The target was a STAS/SEC14 domain-containing protein from Alteromonas.

Target sequence: MLFARLKGTWNKEAAVSFAQRFKAQAAPLVERPWGHVVYLDDWDLCSPDMFPVIESLVEWCIDNNLKRAAQIYTPSAMKRQFLDRMVVEEMGDFTRACFDCEEAALAWLESELENLDHK

Starting minibinder sequence: PTPEEREEPEEVDRMFIELFPKYEELWAYVEQGKLPVSDFNIFLALLNKKSVAAYEEAFRLYEILKAKALQ

All structures and effects on binding were predicted by computation, and none was measured.

The first mutant was F16M, in binder helix 1, where Phe16 lay against target Leu45, Ala77, Met78 and Gln81. The mutation likely made the binder neither tighter nor looser, and the starting design remained the parent sequence. Met16 kept target Ala77 and Met78, lost Leu45 and made a backbone hydrogen bond with Gln81, while binder Phe20 reached target Phe82. These gains may have offset the loss of the ring.

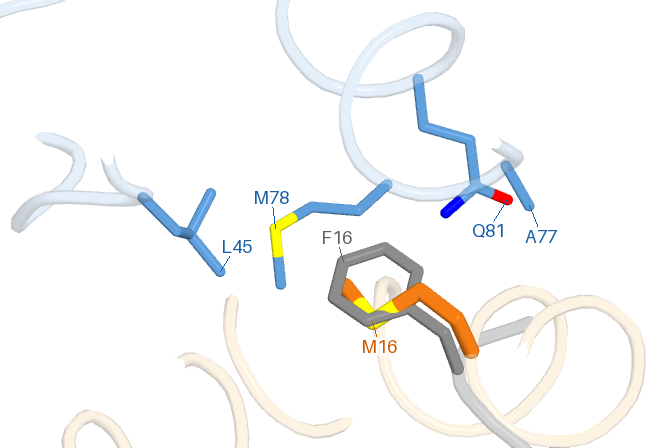
F16M beside target Leu45, Ala77, Met78 and Gln81, with the old side chain gray, the new one orange and target residues blue. Here and below, any dashes link polar atoms that lie close in one sampled model; the description keeps to bonds found in a majority of the models.

D13E/L44F changed both helices. Binder Asp13 had touched target Ser76 and Ala77, hydrogen-bonded to the Ala77 backbone and formed a salt bridge with Arg80. Binder Leu44, in helix 2, had rested on target Leu45 and Cys46. Predicted affinity was far lower than that of the parent sequence. Glu13 kept only the packing against target Ala77. Phe44 added target Thr9, but binder Trp27 and Phe40 lost target Ser47. Either the broken polar contacts or crowding by the new ring could have been responsible.

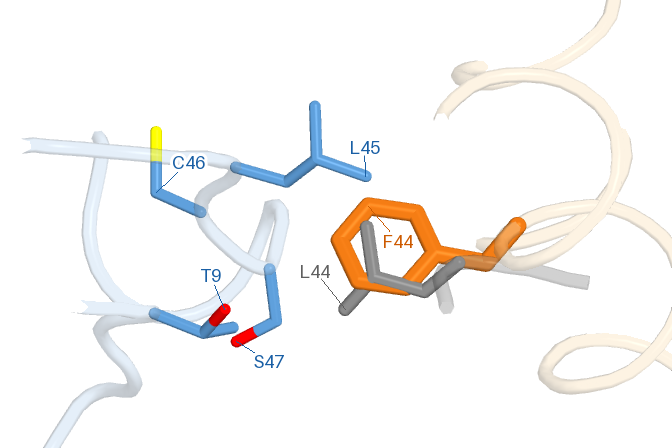
L44F with target Thr9, Leu45, Cys46 and Ser47.

F16L/F40N replaced two binder rings: Phe16, on the target patch around Met78, and Phe40, which met target Ser47 and Pro48 from helix 2. This mutant was modelled as a far looser binder than the parent sequence. It could not be placed reliably on the target, so its contacts were unknown. Losing aromatic surface at two sites at once was a plausible cause.

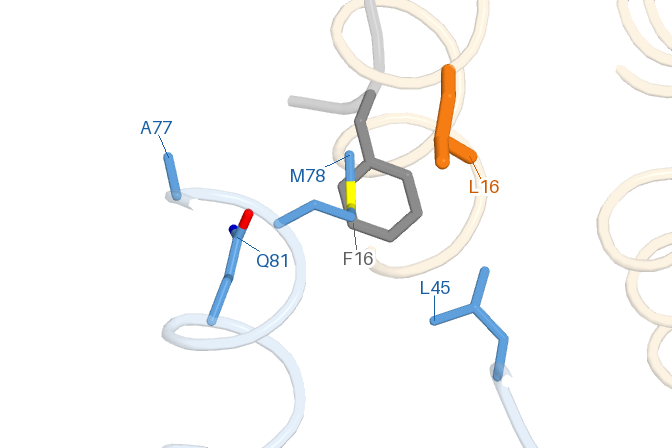
F16L with target Leu45, Ala77, Met78 and Gln81.

N48M/K50R altered helix 2 and the following loop. Binder Asn48 had touched target Asp44 and Leu45 and hydrogen-bonded to the Leu45 backbone, while binder Lys50 lay on target Met78, near the like charge of Lys79. The interface was predicted to be far worse than that of the parent sequence. No dependable bound structure emerged. Methionine could not replace the amide's hydrogen bond and arginine kept the positive charge, but their effects were not separated.

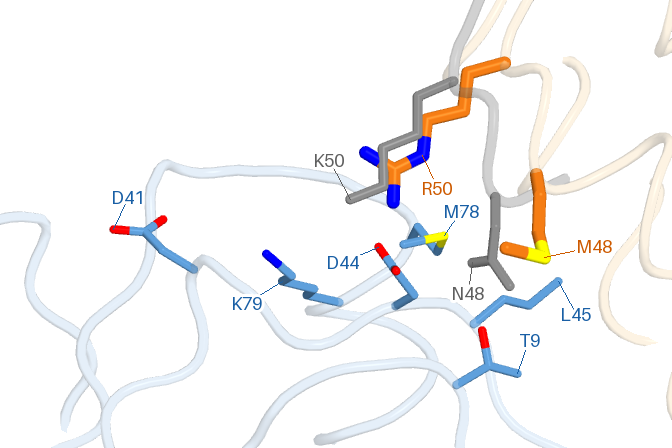
N48M/K50R near target Asp44, Leu45, Met78 and Lys79.

F40Y/N48A added a hydroxyl to the binder ring on target Ser47 and Pro48, and removed the amide bonded to the target Leu45 backbone. The pair was expected to weaken binding. Tyr40 held only target Pro48, and Ala48 scarcely reached target Leu45. Binder Asp13 lost its hydrogen bond and binder Phe16 came off target Leu45. These losses apparently outweighed new packing on target Phe82 and a salt bridge from binder Lys50 to target Asp44.

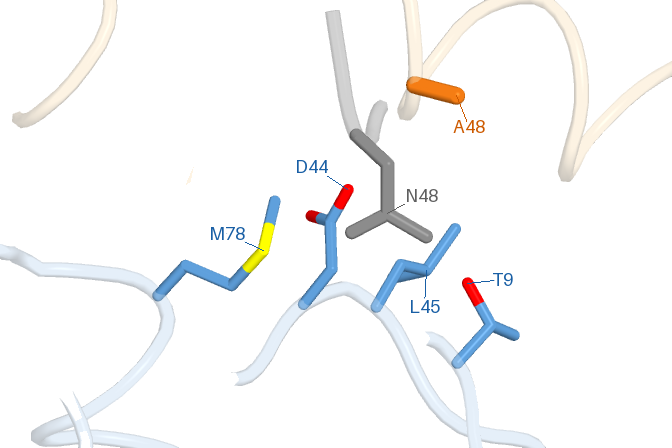
N48A with target Thr9, Asp44, Leu45 and Met78.

L44W enlarged the binder leucine that sat on target Leu45 and Cys46. It likely made the binder looser than the parent sequence. Trp44 kept both partners and added target Thr9 and Ser47, and several binder rings reached target Phe82. However, binder Trp27 and Phe40 lost target Ser47, as they had in the mutant containing L44F. A large ring here seemed to gain contacts at its neighbours' expense.

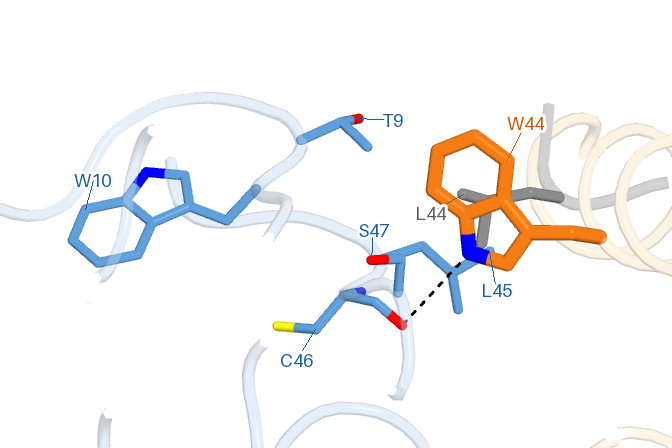
L44W with target Thr9, Trp10, Leu45, Cys46 and Ser47.

F16I/L47V put beta-branched residues at binder Phe16 and at Leu47 in helix 2, both of which had touched target Leu45. Computed affinity was lower than for the parent sequence. Val47 still met target Leu45, but Ile16 lost Leu45 and Gln81, keeping only Ala77 and Met78. Shorter reach may have contributed, as may the poorer fit of beta-branched side chains in helices.

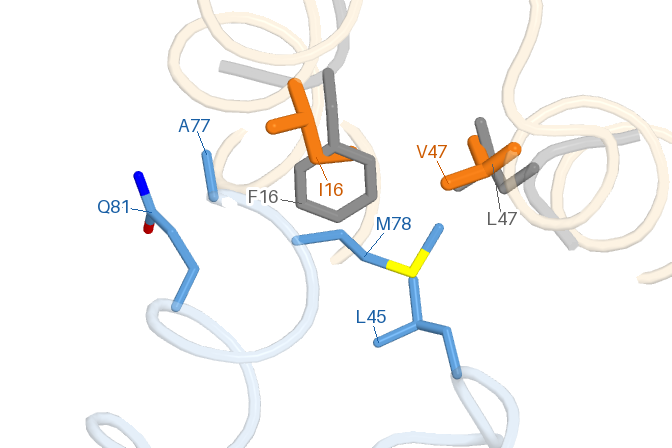
F16I/L47V with target Leu45, Ala77, Met78 and Gln81.

F20P/E24Q fell in helix 1, where binder Phe20 leaned on target Gln81 and binder Glu24 grazed target Arg85. The resulting binder was predicted to be much looser than the parent sequence. Its position on the target was too uncertain to read contacts from. Proline lacks the backbone amide hydrogen that a helix uses and may have distorted helix 1, though it was not tested alone.

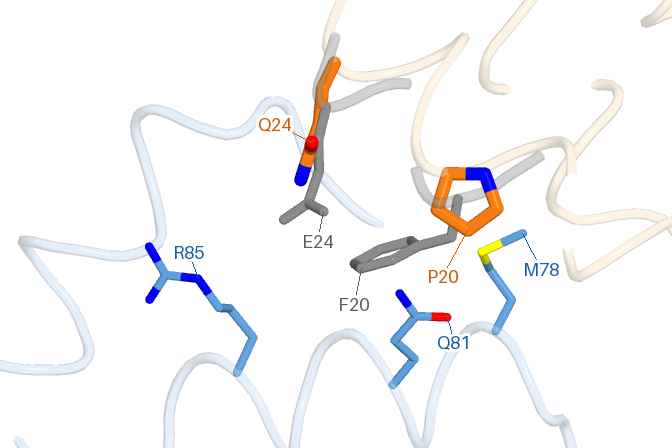
F20P/E24Q with target Met78, Gln81 and Arg85.

Y23M/F40R replaced two binder rings around target Pro48. Tyr23, in helix 1, had also touched target Leu45 and Phe51 and hydrogen-bonded to the Cys46 backbone, and Phe40 had also touched target Ser47. The interface was likely far worse than that of the parent sequence. No trustworthy complex was obtained. Removing the tyrosine and putting a charge beside a nonpolar patch could each have hurt.

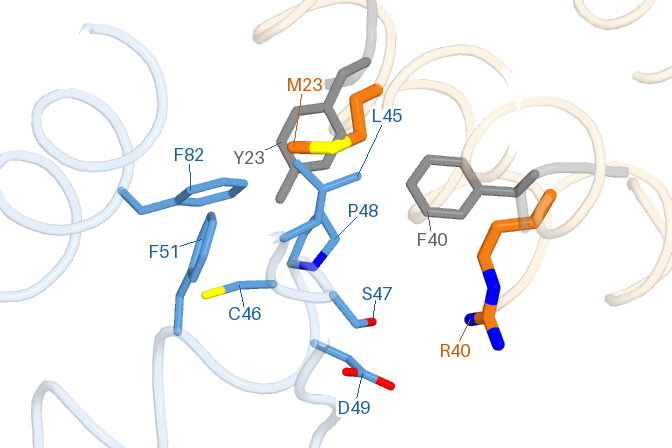
Y23M/F40R near target Cys46, Ser47, Pro48 and Phe51.

P9K changed a proline early in binder helix 1 that had no lasting contact with the target. It was expected to improve binding and was carried into the parent sequence. Lys9 hydrogen-bonded to the backbone of target Pro75. The gain could have come from that bond, from relieving the helix of a proline, or from both.

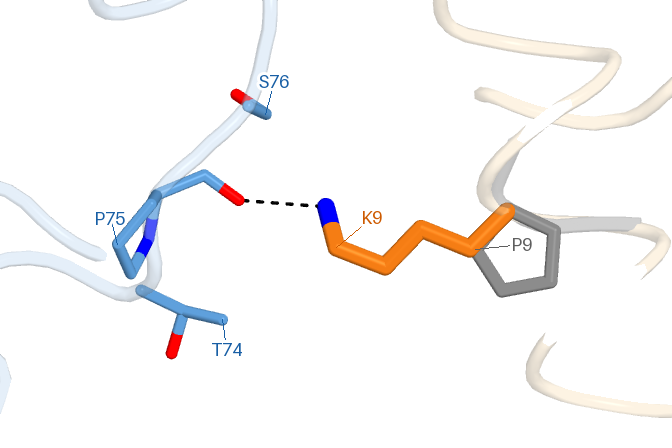
P9K with target Thr74, Pro75 and Ser76.

F16Y added a hydroxyl to the binder ring lying among target Leu45, Ala77, Met78 and Gln81. It likely made the binder far looser than the new parent sequence. Tyr16 hydrogen-bonded to the target Met78 backbone but lost Leu45. The largely nonpolar site probably accommodated the hydroxyl poorly, since burying a polar group can cost more than a hydrogen bond returns.

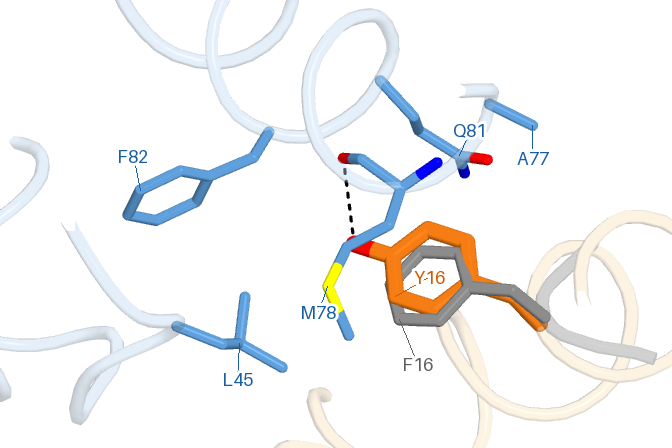
F16Y with target Leu45, Ala77, Met78, Gln81 and Phe82.

F16W/W27M enlarged the same binder ring and replaced Trp27 of helix 1, which had covered target Ser47, Pro48 and Asp49. Predicted affinity fell far below that of the parent sequence. Trp16 kept target Leu45, Ala77 and Met78 and hydrogen-bonded to Gln81, while Met27 touched target Pro48 and Phe51. Binder Tyr23 lost target Leu45, and binder Phe40 lost target Ser47. Extra bulk at position 16 and reduced coverage at 27 were both possible causes.

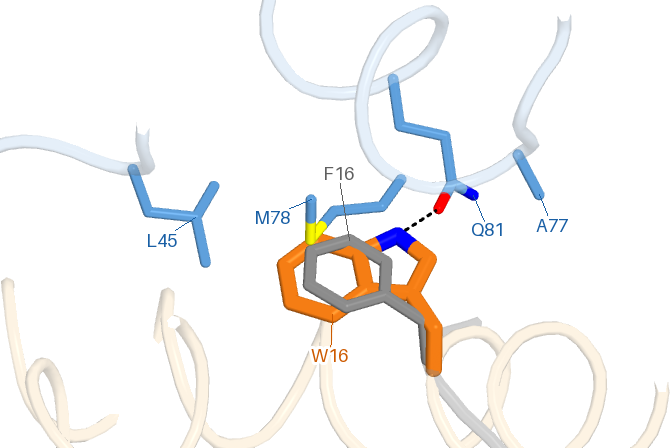
F16W with target Leu45, Ala77, Met78 and Gln81.

E24F/K50E replaced binder Glu24, which in this parent sequence formed a salt bridge with target Arg85, and reversed the charge of binder Lys50, beside target Met78 and Lys79. The mutant was modelled as a tighter binder and became the parent sequence. Phe24 lay against target Pro48, Phe51 and Arg85, and binder Phe20 also reached that arginine. Glu50 kept target Met78 and hydrogen-bonded to Ser76. Wider nonpolar packing and relief of charge repulsion may both have helped, but neither mutation was isolated.

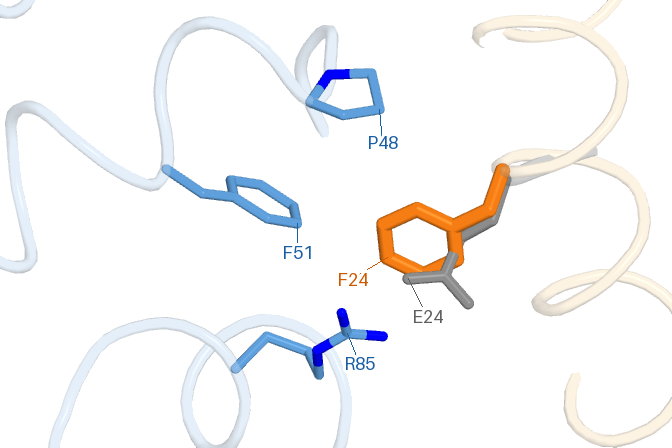
E24F with target Pro48, Phe51 and Arg85.

F16M was tried on this background, where binder Phe16 still touched target Leu45, Ala77, Met78 and Gln81. The computed interface was worse than that of the parent sequence. Met16 made the same contacts as before, again without target Leu45, but this time binder Phe20 lost target Arg85. A formerly neutral mutation had become costly, perhaps because it disturbed the newly gained packing.

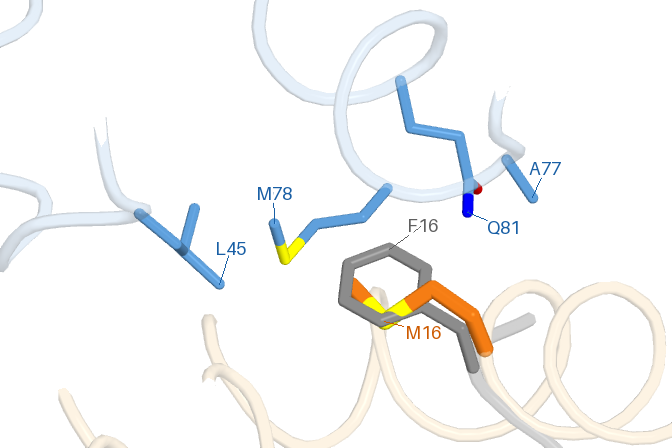
F16M with target Leu45, Ala77, Met78 and Gln81.

E4A removed a charge near the binder's N terminus, where Glu4 had no stable target contact. It was expected to leave binding about as it was, and was not kept. Ala4 made no lasting contact either, consistent with a position outside the interface.

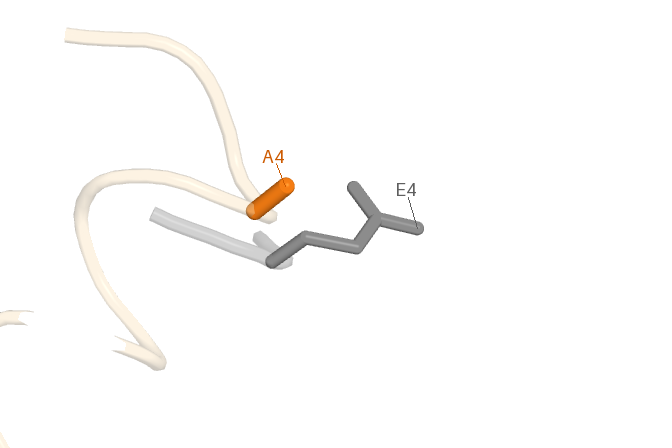
E4A, with no target residue near enough to be drawn.

E8R/F16M combined a charge reversal at binder Glu8, which had no persistent target partner, with removal of the Phe16 ring from target Leu45 and the Met78 patch. The pair likely made the binder looser than the parent sequence. Arg8 found no partner, Met16 touched only target Ala77 and Met78, and binder Phe20 again lost target Arg85. The resemblance to F16M alone suggested that methionine accounted for the decline.

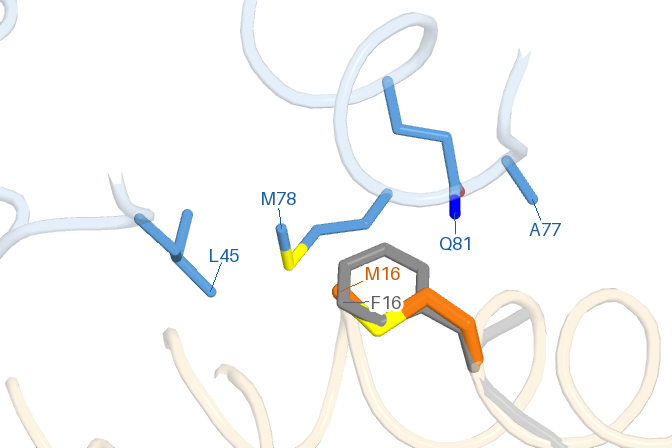
F16M with target Leu45, Ala77, Met78 and Gln81.

I17Q/N48H changed binder Ile17 in helix 1, by now only brushing target Ala77 and Gln81, and binder Asn48, still against target Asp44 and bonded to the Leu45 backbone. Predicted affinity was higher than that of the parent sequence, and both mutations were kept. His48 touched the same two target residues and hydrogen-bonded to Asp44, while Gln17 only grazed target Gln81. Binder Phe16 and Tyr23 gained target Phe82, although binder Lys9 and Asp13 lost their hydrogen bonds to the target backbone. The new bond and aromatic packing may have outweighed those losses, with each mutation's share unresolved.

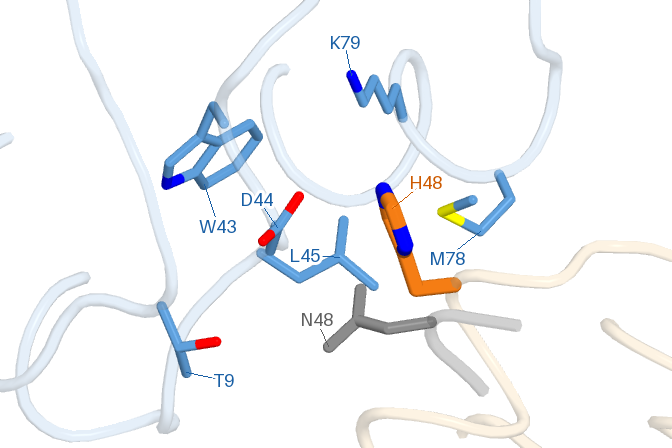
N48H near target Trp43, Asp44, Leu45 and Met78.

Q17H replaced the binder glutamine that lightly touched target Gln81. This binder was computed to be looser than the parent sequence. His17 held no steady contact, and binder Phe20 lost target Gln81. Elsewhere, binder Leu44, Glu50 and Tyr55 gained contacts with target Phe82, Ala77 and Met78, respectively, so the contacts did not clearly explain the decline.

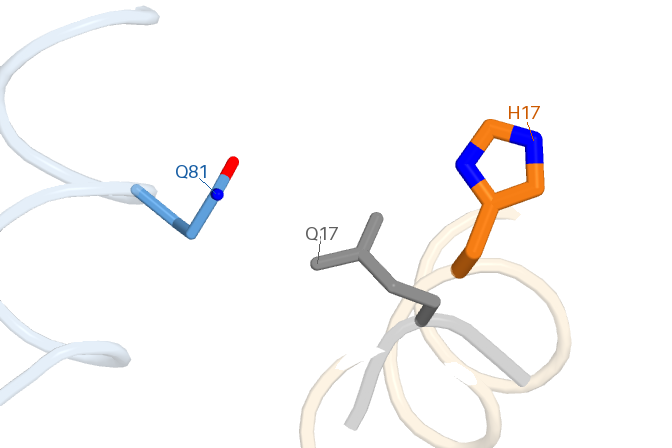
Q17H with target Gln81.

E50Y put a ring in the binder loop, where Glu50 had hydrogen-bonded to target Ser76 and rested against Ser76 and Met78. The predicted interface was far worse than that of the parent sequence. The mutant had no reliable placement on the target. Tyrosine may have been too bulky, and it also removed a negative charge from the vicinity of target Lys79.

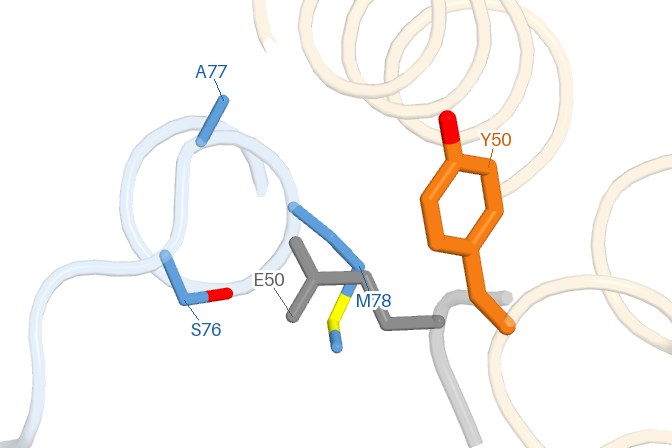
E50Y laid onto the earlier design's pose, with target Ser76, Ala77 and Met78.

The best design carried P9K/I17Q/E24F/N48H/K50E. It was predicted to bind far better than the starting design, and its interface was modelled with confidence.

Final sequence: PTPEEREEKEEVDRMFQELFPKYFELWAYVEQGKLPVSDFNIFLALLHKESVAAYEEAFRLYEILKAKALQ

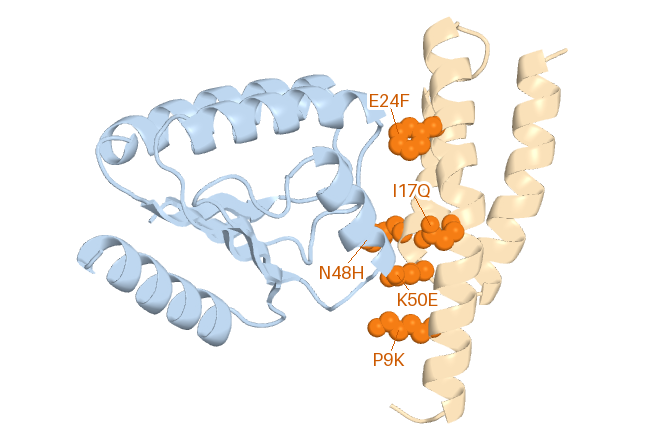
The whole final complex, with the target pale blue, the binder pale orange and the side chains that differ from the start as orange spheres.

Overall, the predictions favored an aromatic face on binder helix 1. Phe16 and Phe20 covered the target helix bearing Met78, Gln81, Phe82 and Arg85. Binder Tyr23, Phe24 and Trp27, joined by Phe40 from helix 2, gathered around target Pro48, with the tyrosine hydrogen-bonded to the target Cys46 backbone. Phenylalanine was preferred at binder position 16, where methionine was at best neutral and tyrosine much worse. Support for the other rings came from their contacts and from double mutants, and was less direct.

Around that face, the predictions favored a moderately sized leucine at binder position 44, against target Leu45 and Cys46, and hydrogen-bonding side chains at 48 and 50: histidine toward target Asp44 and glutamate toward target Ser76. Lysine was preferred to proline at binder position 9, although its hydrogen bond did not persist, and glutamine to histidine at 17. The changes to avoid were large rings at 44 or 50 and, judging from paired mutations, nonpolar residues at 48, proline at 20, and smaller or polar replacements for the aromatic residues.